Biochemist: The target is a putative quinol monooxygenase from Paenibacillaceae. Its sequence is: MIIIHADLNVLPDKKEAFLEAVKPLIRASQAEKGCIRYTLMHEVGEEKLIYTFVEEWEDQAALDFHNATDHFITFDKLVPSLTSGKTMKVLTTTDTK

The starting minibinder has 90 residues: SRAELERRFRELMEEAIRRLAERGGREVDYFEARRVFEEVGLESFVDEKYRDYAIFLADPYVLFKLQGLSDEEVLEGLERAARVLLEKHQ

Structure prediction before any mutation:
Amino acid sequence: MIIIHADLNVLPDKKEAFLEAVKPLIRASQAEKGCIRYTLMHEVGEEKLIYTFVEEWEDQAALDFHNATDHFITFDKLVPSLTSGKTMKVLTTTDTK
Amino acid sequence: SRAELERRFRELMEEAIRRLAERGGREVDYFEARRVFEEVGLESFVDEKYRDYAIFLADPYVLFKLQGLSDEEVLEGLERAARVLLEKHQ
């Protein structure tokens, strides 16, 4: 299993556009066969516009497939116009439960 | 030709990996990687579509580096990603 946390620093005037762009990405990603989890989270009480994608993929093949999907590419193209930073963490485990 | 595009993308990926390694590749930054792939993409392709494909390789590059893959393993992973992009969008 591959676990990804992607923190995005959303531009102050782009919050609504970002949240709208994320909806079709999340819906389509959750429908992918190898997707275990795909969610967007925000810390309760956090005033900074930092949103975290929490992703769980069955294996590398599932993640490689995801990175080439139209829904991922469409969103990735928007990242520089909606955010000022993107930081990722990747963990690999054999435990899928 | 598809074979020629794949060869050009391999050359692009090798050059991008080399530039990123020179900038101290211990701390992997998505926007820095995106900038390098964009630069090499502009140098490698006249066609805007293929320059865009070059930029999209930045995200999988960062993921492979964070997984601790060697430069050769990263190149192989990026080649798979590029092949899928070329096949899906013909």

Where does it sit?

Structural biologist: Across a helical surface and the neighbouring strands of the target, using its own helices 2, 3 and 4. All structures and binding outcomes here are computed, not measured.

Biochemist: The first variant changes the binder's L to Y at position 66 and H to M at 89. What happens?

Structural biologist: L66, in helix 3, rests against target M88 and V90, while H89, in helix 4, grazes target A68, D70 and I73. Predicted binding is greatly reduced, and no reliable pose emerges. Tyrosine may crowd the strand, but either substitution could be responsible. The start remains our reference, the best design so far.

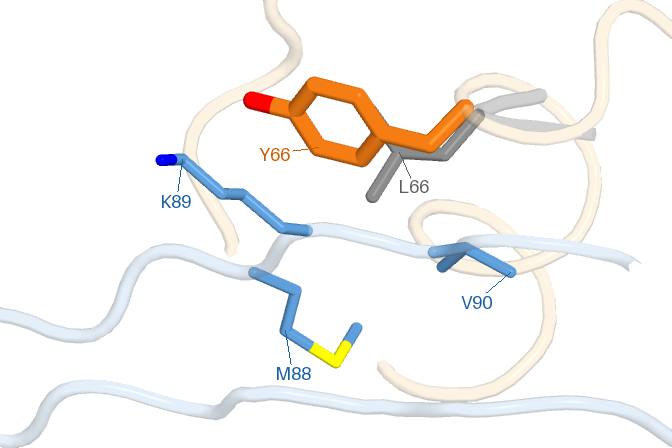
L to Y at position 66 near target M88, K89 and V90, with the old side chain gray, the new one orange and target residues blue. The close-ups each come from a single predicted structure, whose polar contacts are dashed; the discussion ignores those that don't recur across predictions.

Biochemist: What about Y to K at position 30?

Structural biologist: This helix 2 tyrosine hydrogen-bonds to target D76 and lies against target K86. The variant ranks far worse and cannot be placed with confidence. Losing the ring and putting a positive charge beside K86 may both hurt.

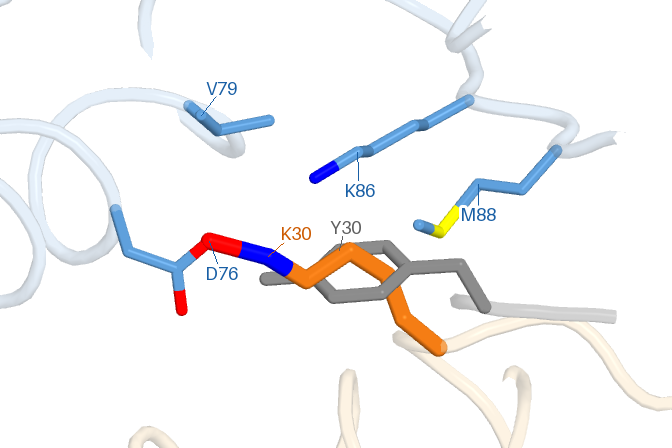
Y to K at position 30, with target D76, V79, K86 and M88.

Biochemist: And V to P at position 46, I to V at 55, V to I at 74 and K to I at 88?

Structural biologist: Only K88, in helix 4, reaches the target, brushing its F65, A68 and T69. Predicted binding is improved, and all four substitutions enter the reference. Binder I88 settles against target F65 and A68, a nonpolar patch that plausibly prefers it to lysine, though the other substitutions may contribute.

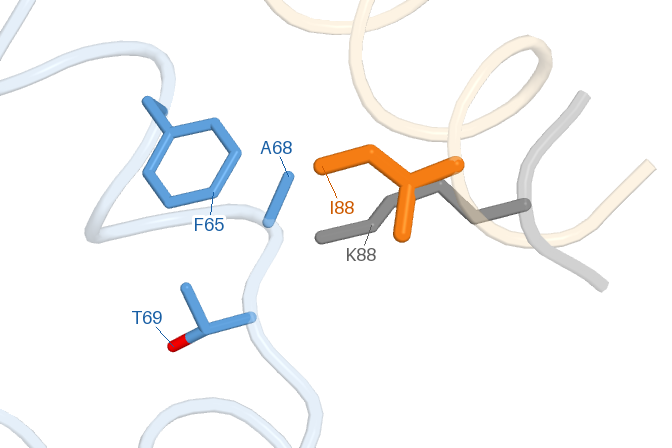
K to I at position 88, with target F65, A68 and T69.

Biochemist: Y to R at position 30, with F to I at 56?

Structural biologist: Y30 meets target D76 and K86, and F56, in helix 3, leans on target I73 and K77. This ranks worse. R30 forms a salt bridge with target D76 and touches M88, but also presses against the positive K86. I56 contacts target N67, F72, I73 and D76, while binder D59 loses target F72. Repulsion at position 30 would fit the lysine result, but is not isolated here.

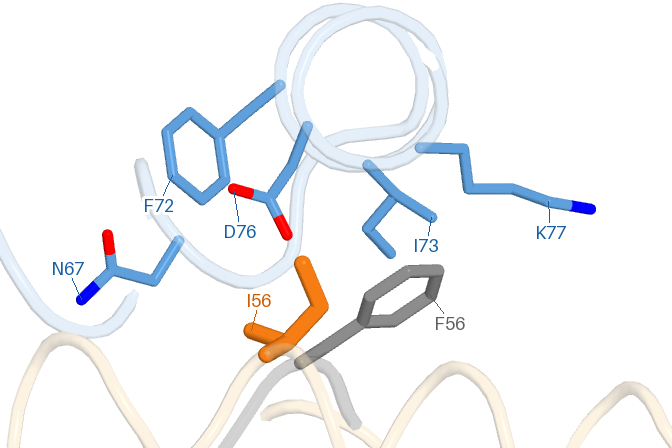
F to I at position 56, with target N67, F72, I73, D76 and K77.

Biochemist: Take R to K at position 34, D to L at 52, L to A at 66 and Q to L at 67.

Structural biologist: R34, in helix 2, holds target D76 by a salt bridge and a backbone hydrogen bond, and touches P80. In helix 3, D52 pairs with target K77, while L66 and Q67 meet target M88 and V90 respectively. The variant is far inferior by the score, with no dependable pose. Lost charge pairing and reduced packing could both matter.

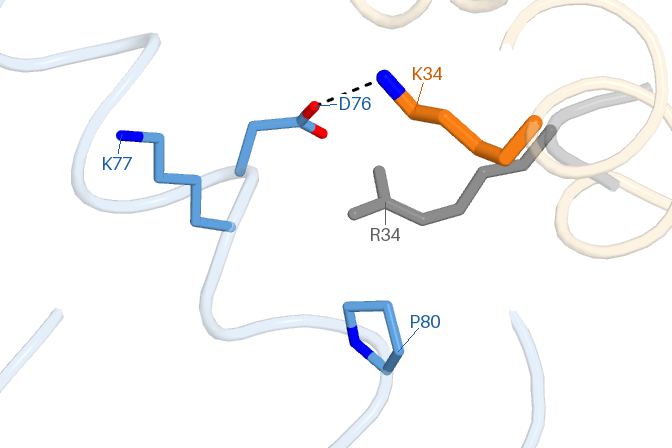
R to K at position 34, with target D76, K77 and P80.

Biochemist: How about R to Y at position 80 and L to R at 85?

Structural biologist: In helix 4, R80 pairs with target D64, and L85 covers target A68 and I73. Predicted binding is sharply reduced. Y80 still touches D64, and R85 keeps leucine's partners while adding a hydrogen bond to A68's backbone and a salt bridge to target D70. Those gains may not repay partly burying a charge and losing packing elsewhere, on target K77 and Q60.

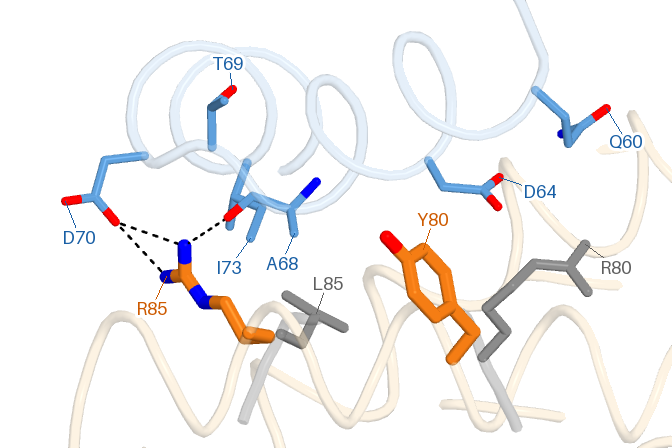
L to R at position 85 and R to Y at 80, with target D64, A68, D70 and I73.

Biochemist: And F to V at position 31, R to N at 34, D to S at 52 and Q to S at 67?

Structural biologist: F31, in helix 2, lies across target V79, P80, S84 and G85. The others meet target D76, P80, K77 and V90. This ranks far worse and yields no trustworthy pose. Shortening all four side chains probably removes too much interface.

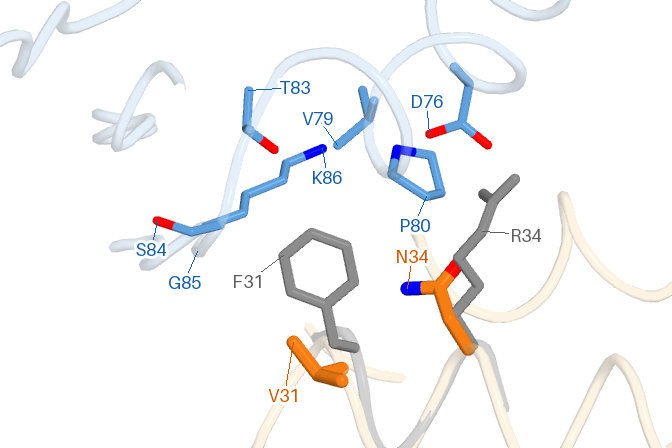
F to V at position 31 and R to N at 34, overlaid on the earlier design's pose, with target D76, V79, P80, S84 and G85.

Biochemist: M to L at position 13, with R to E at 26?

Structural biologist: These lie in helix 1 and a loop, and neither touches the target consistently. The variant is predicted to bind more tightly and becomes the reference. The new residues make no lasting target contact either, so contacts do not explain the gain.

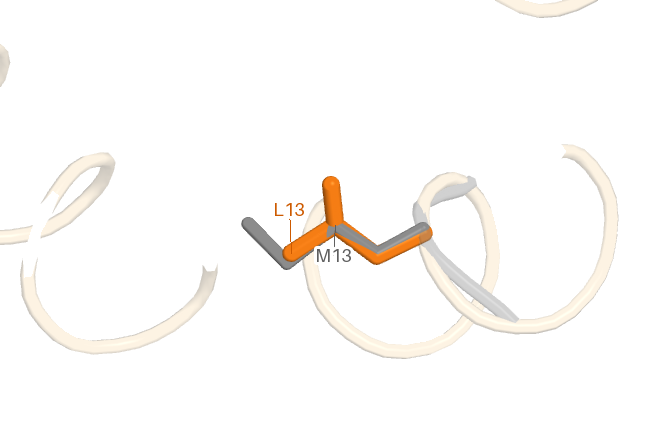
M to L at position 13, with no target residue close enough to draw.

Biochemist: What does R to E at position 80 do?

Structural biologist: In this reference, R80 only grazes target D64. The variant ranks worse. E80 also just reaches D64, so repulsion is possible, but the contacts offer little explanation.

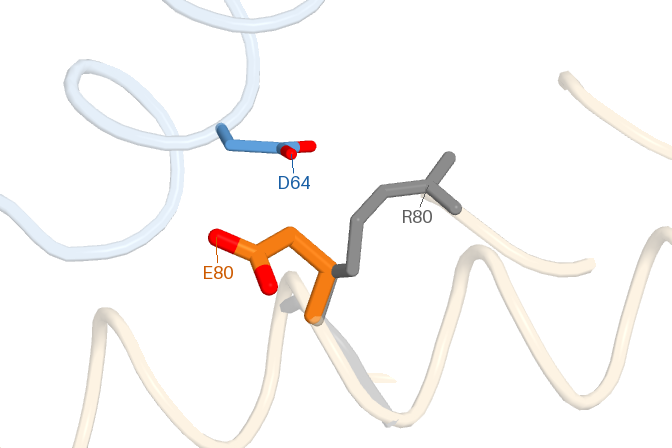
R to E at position 80, with target D64.

Biochemist: I to A at position 74, with L to I at 85?

Structural biologist: Both are in helix 4, where I74 has no stable target contact and L85 touches target A68. Predicted binding is greatly reduced. I85 still meets A68, so the cause is unclear. Poorer packing within the binder is one possibility.

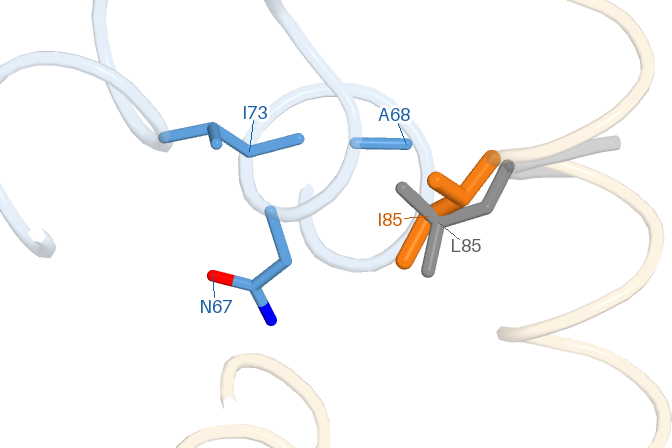
L to I at position 85, with target N67, A68 and I73.

Biochemist: And F to A at position 56?

Structural biologist: The ring rests on target I73 and K77. This variant is superior by the score and becomes the reference. A56 only skims target F72, I73 and D76, but binder E48 gains a salt bridge to target K77, and binder D52 and Y53 settle against K77 and I73. Binder R34 loses its salt bridge to D76. Removing the ring may let helix 3 seat better.

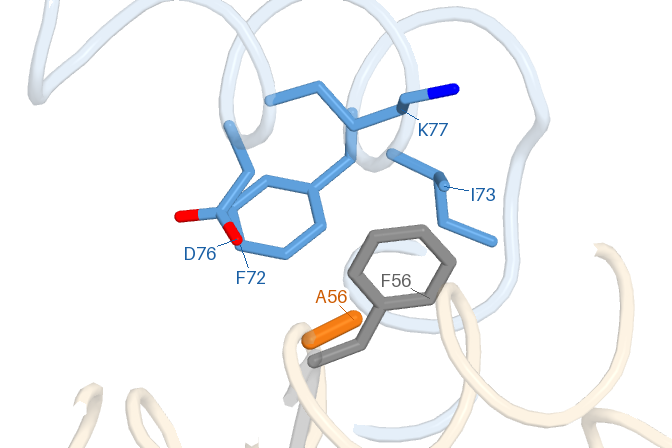
F to A at position 56, with target F72, I73, D76 and K77.

Biochemist: Consider Y to L at position 30, R to Q at 34, Q to M at 67 and I to L at 88.

Structural biologist: Y30 and R34 hydrogen-bond to target D76, Q67 touches target V90 and now hydrogen-bonds to T92, and I88 covers target F65 and A68. The variant is predicted to bind more weakly. L30, M67 and L88 keep their packing partners, and Q34 bonds to D76 but leaves target P80. The hydrogen bonds lost at positions 30 and 67 may be part of the cost.

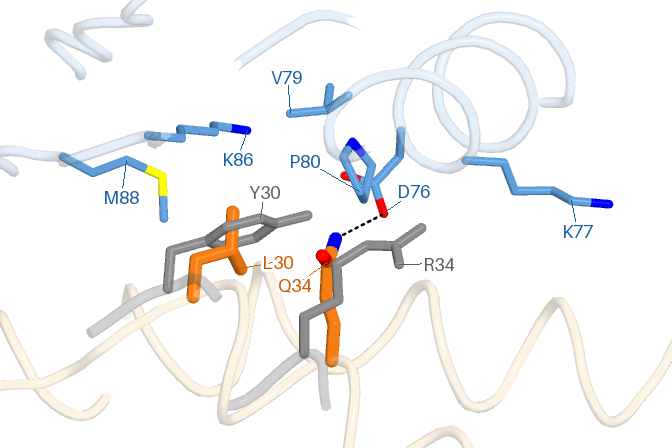
Y to L at position 30 and R to Q at 34, with target D76, P80 and K86.

Biochemist: L to E at position 63, with F to Y at 64?

Structural biologist: In helix 3, binder L63 sits on target I4, M88 and V90, and F64 on target Q60. This ranks far worse, although E63 hydrogen-bonds to target N67 and Y64 to target D64. The glutamate lies among the target's I4, L63, M88 and V90, where stripping water from a charge is probably costly.

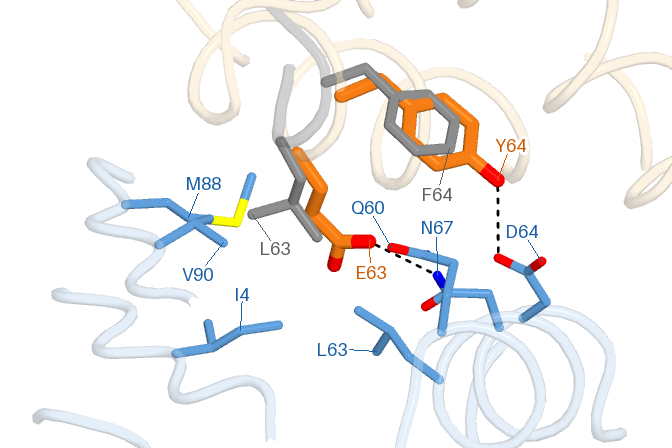
L to E at position 63 and F to Y at 64, with target I4, Q60, D64, N67, M88 and V90.

Biochemist: What about D to E at position 52?

Structural biologist: D52 lies against target K77 and forms a salt bridge with it. Predicted binding is essentially unchanged, so the reference stays. E52 keeps both interactions, while binder E48 loses its bridge to K77 and binder R34 regains one to target D76. Charge seems to matter more than length here.

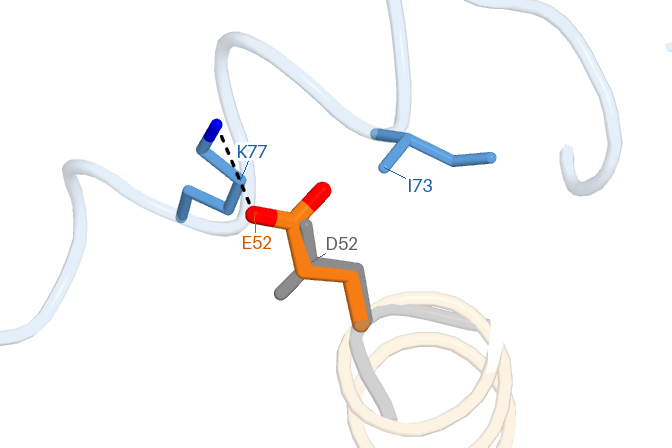
D to E at position 52, with target I73 and K77.

Biochemist: F to N at position 31, with A to V at 56?

Structural biologist: F31 covers target V79, P80, S84 and G85, while A56 skims target F72, I73 and D76. The variant ranks about the same and is not kept. N31 trades the ring's packing for a hydrogen bond to the backbone of target K86, and V56 engages alanine's neighbours more fully. Gains and losses may cancel.

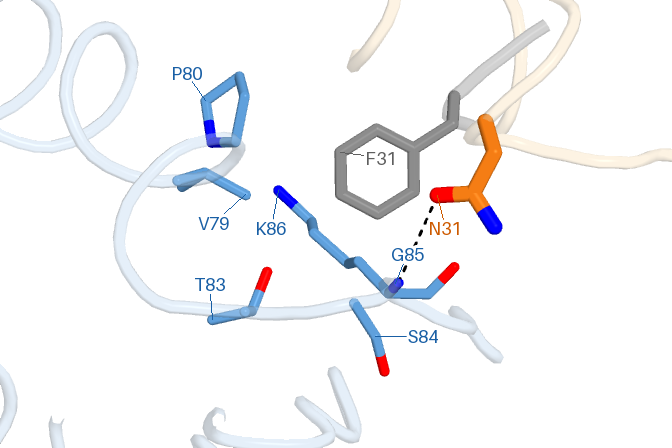
F to N at position 31, with target V79, P80, S84, G85 and K86.

Biochemist: How does R to E at position 80 fare on the current reference?

Structural biologist: Here R80 forms a salt bridge with target D64. The two designs are about level by the score, and the reference stands. E80 makes only glancing contact with D64, so the bridge appears dispensable. The contacts do not explain why this substitution costs more on the earlier reference.

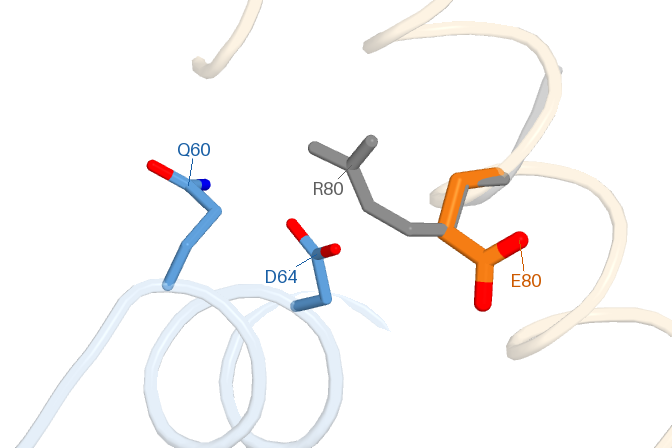
R to E at position 80, with target Q60 and D64.

Biochemist: And D to F at position 59, with L to E at 63?

Structural biologist: D59, in helix 3, pairs with target K86, touches F72 and M88, and sits near the target's like-charged D76. Binder L63 covers target I4, M88 and V90. Predicted binding is reduced. F59 contacts target I4, N67, F72, K86 and M88, but forfeits the salt bridge. E63 hydrogen-bonds to target Q60 and N67 and touches target L63 and V90. Glutamate again seems a poor match, though it is never tested alone.

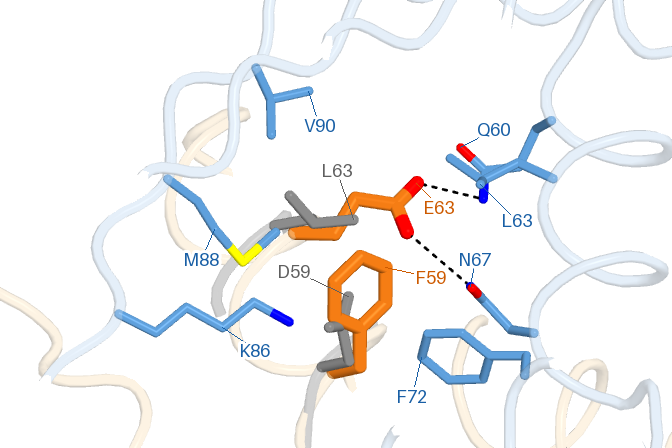
D to F at position 59 and L to E at 63, with target Q60, N67, F72, K86, M88 and V90.

Biochemist: Which design is best overall?

Structural biologist: The reference that gains A56, which also carries L13, E26, P46, V55, I74 and I88. It ranks far better than the start, with a confidently predicted interface: SRAELERRFRELLEEAIRRLAERGGEEVDYFEARRVFEEVGLESFPDEKYRDYAVALADPYVLFKLQGLSDEEILEGLERAARVLLEIHQ

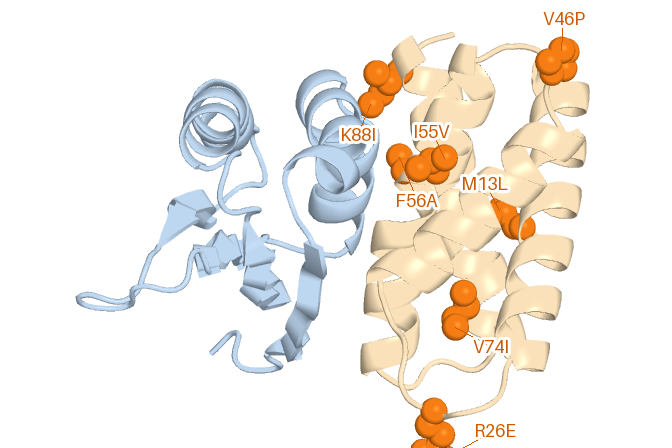
The final complex, with the target pale blue, the binder pale orange and side chains that differ from the start as orange spheres.

Biochemist: So what does this target want from a binder?

Structural biologist: The predictions favor nonpolar side chains on two patches: binder V62, L63 and L66 over the target's I4, M88 and V90, and binder V84, L85 and I88 around its F65 and A68. They also favor matched polar partners: binder Y30 and R34 for target D76, acids at 48 and 52 for target K77, D59 for target K86, and Q67 for target T92. Many of these preferences rest on contacts or grouped substitutions.

At binder position 56, alanine ranks above phenylalanine, while positions 31 and 80 tolerate change in some settings. The predictions argue against a positive charge at 30, glutamate at 63, arginine at 85, and shortening several interface side chains at once. Extra hydrogen bonds do not appear to rescue a charge placed on a nonpolar patch.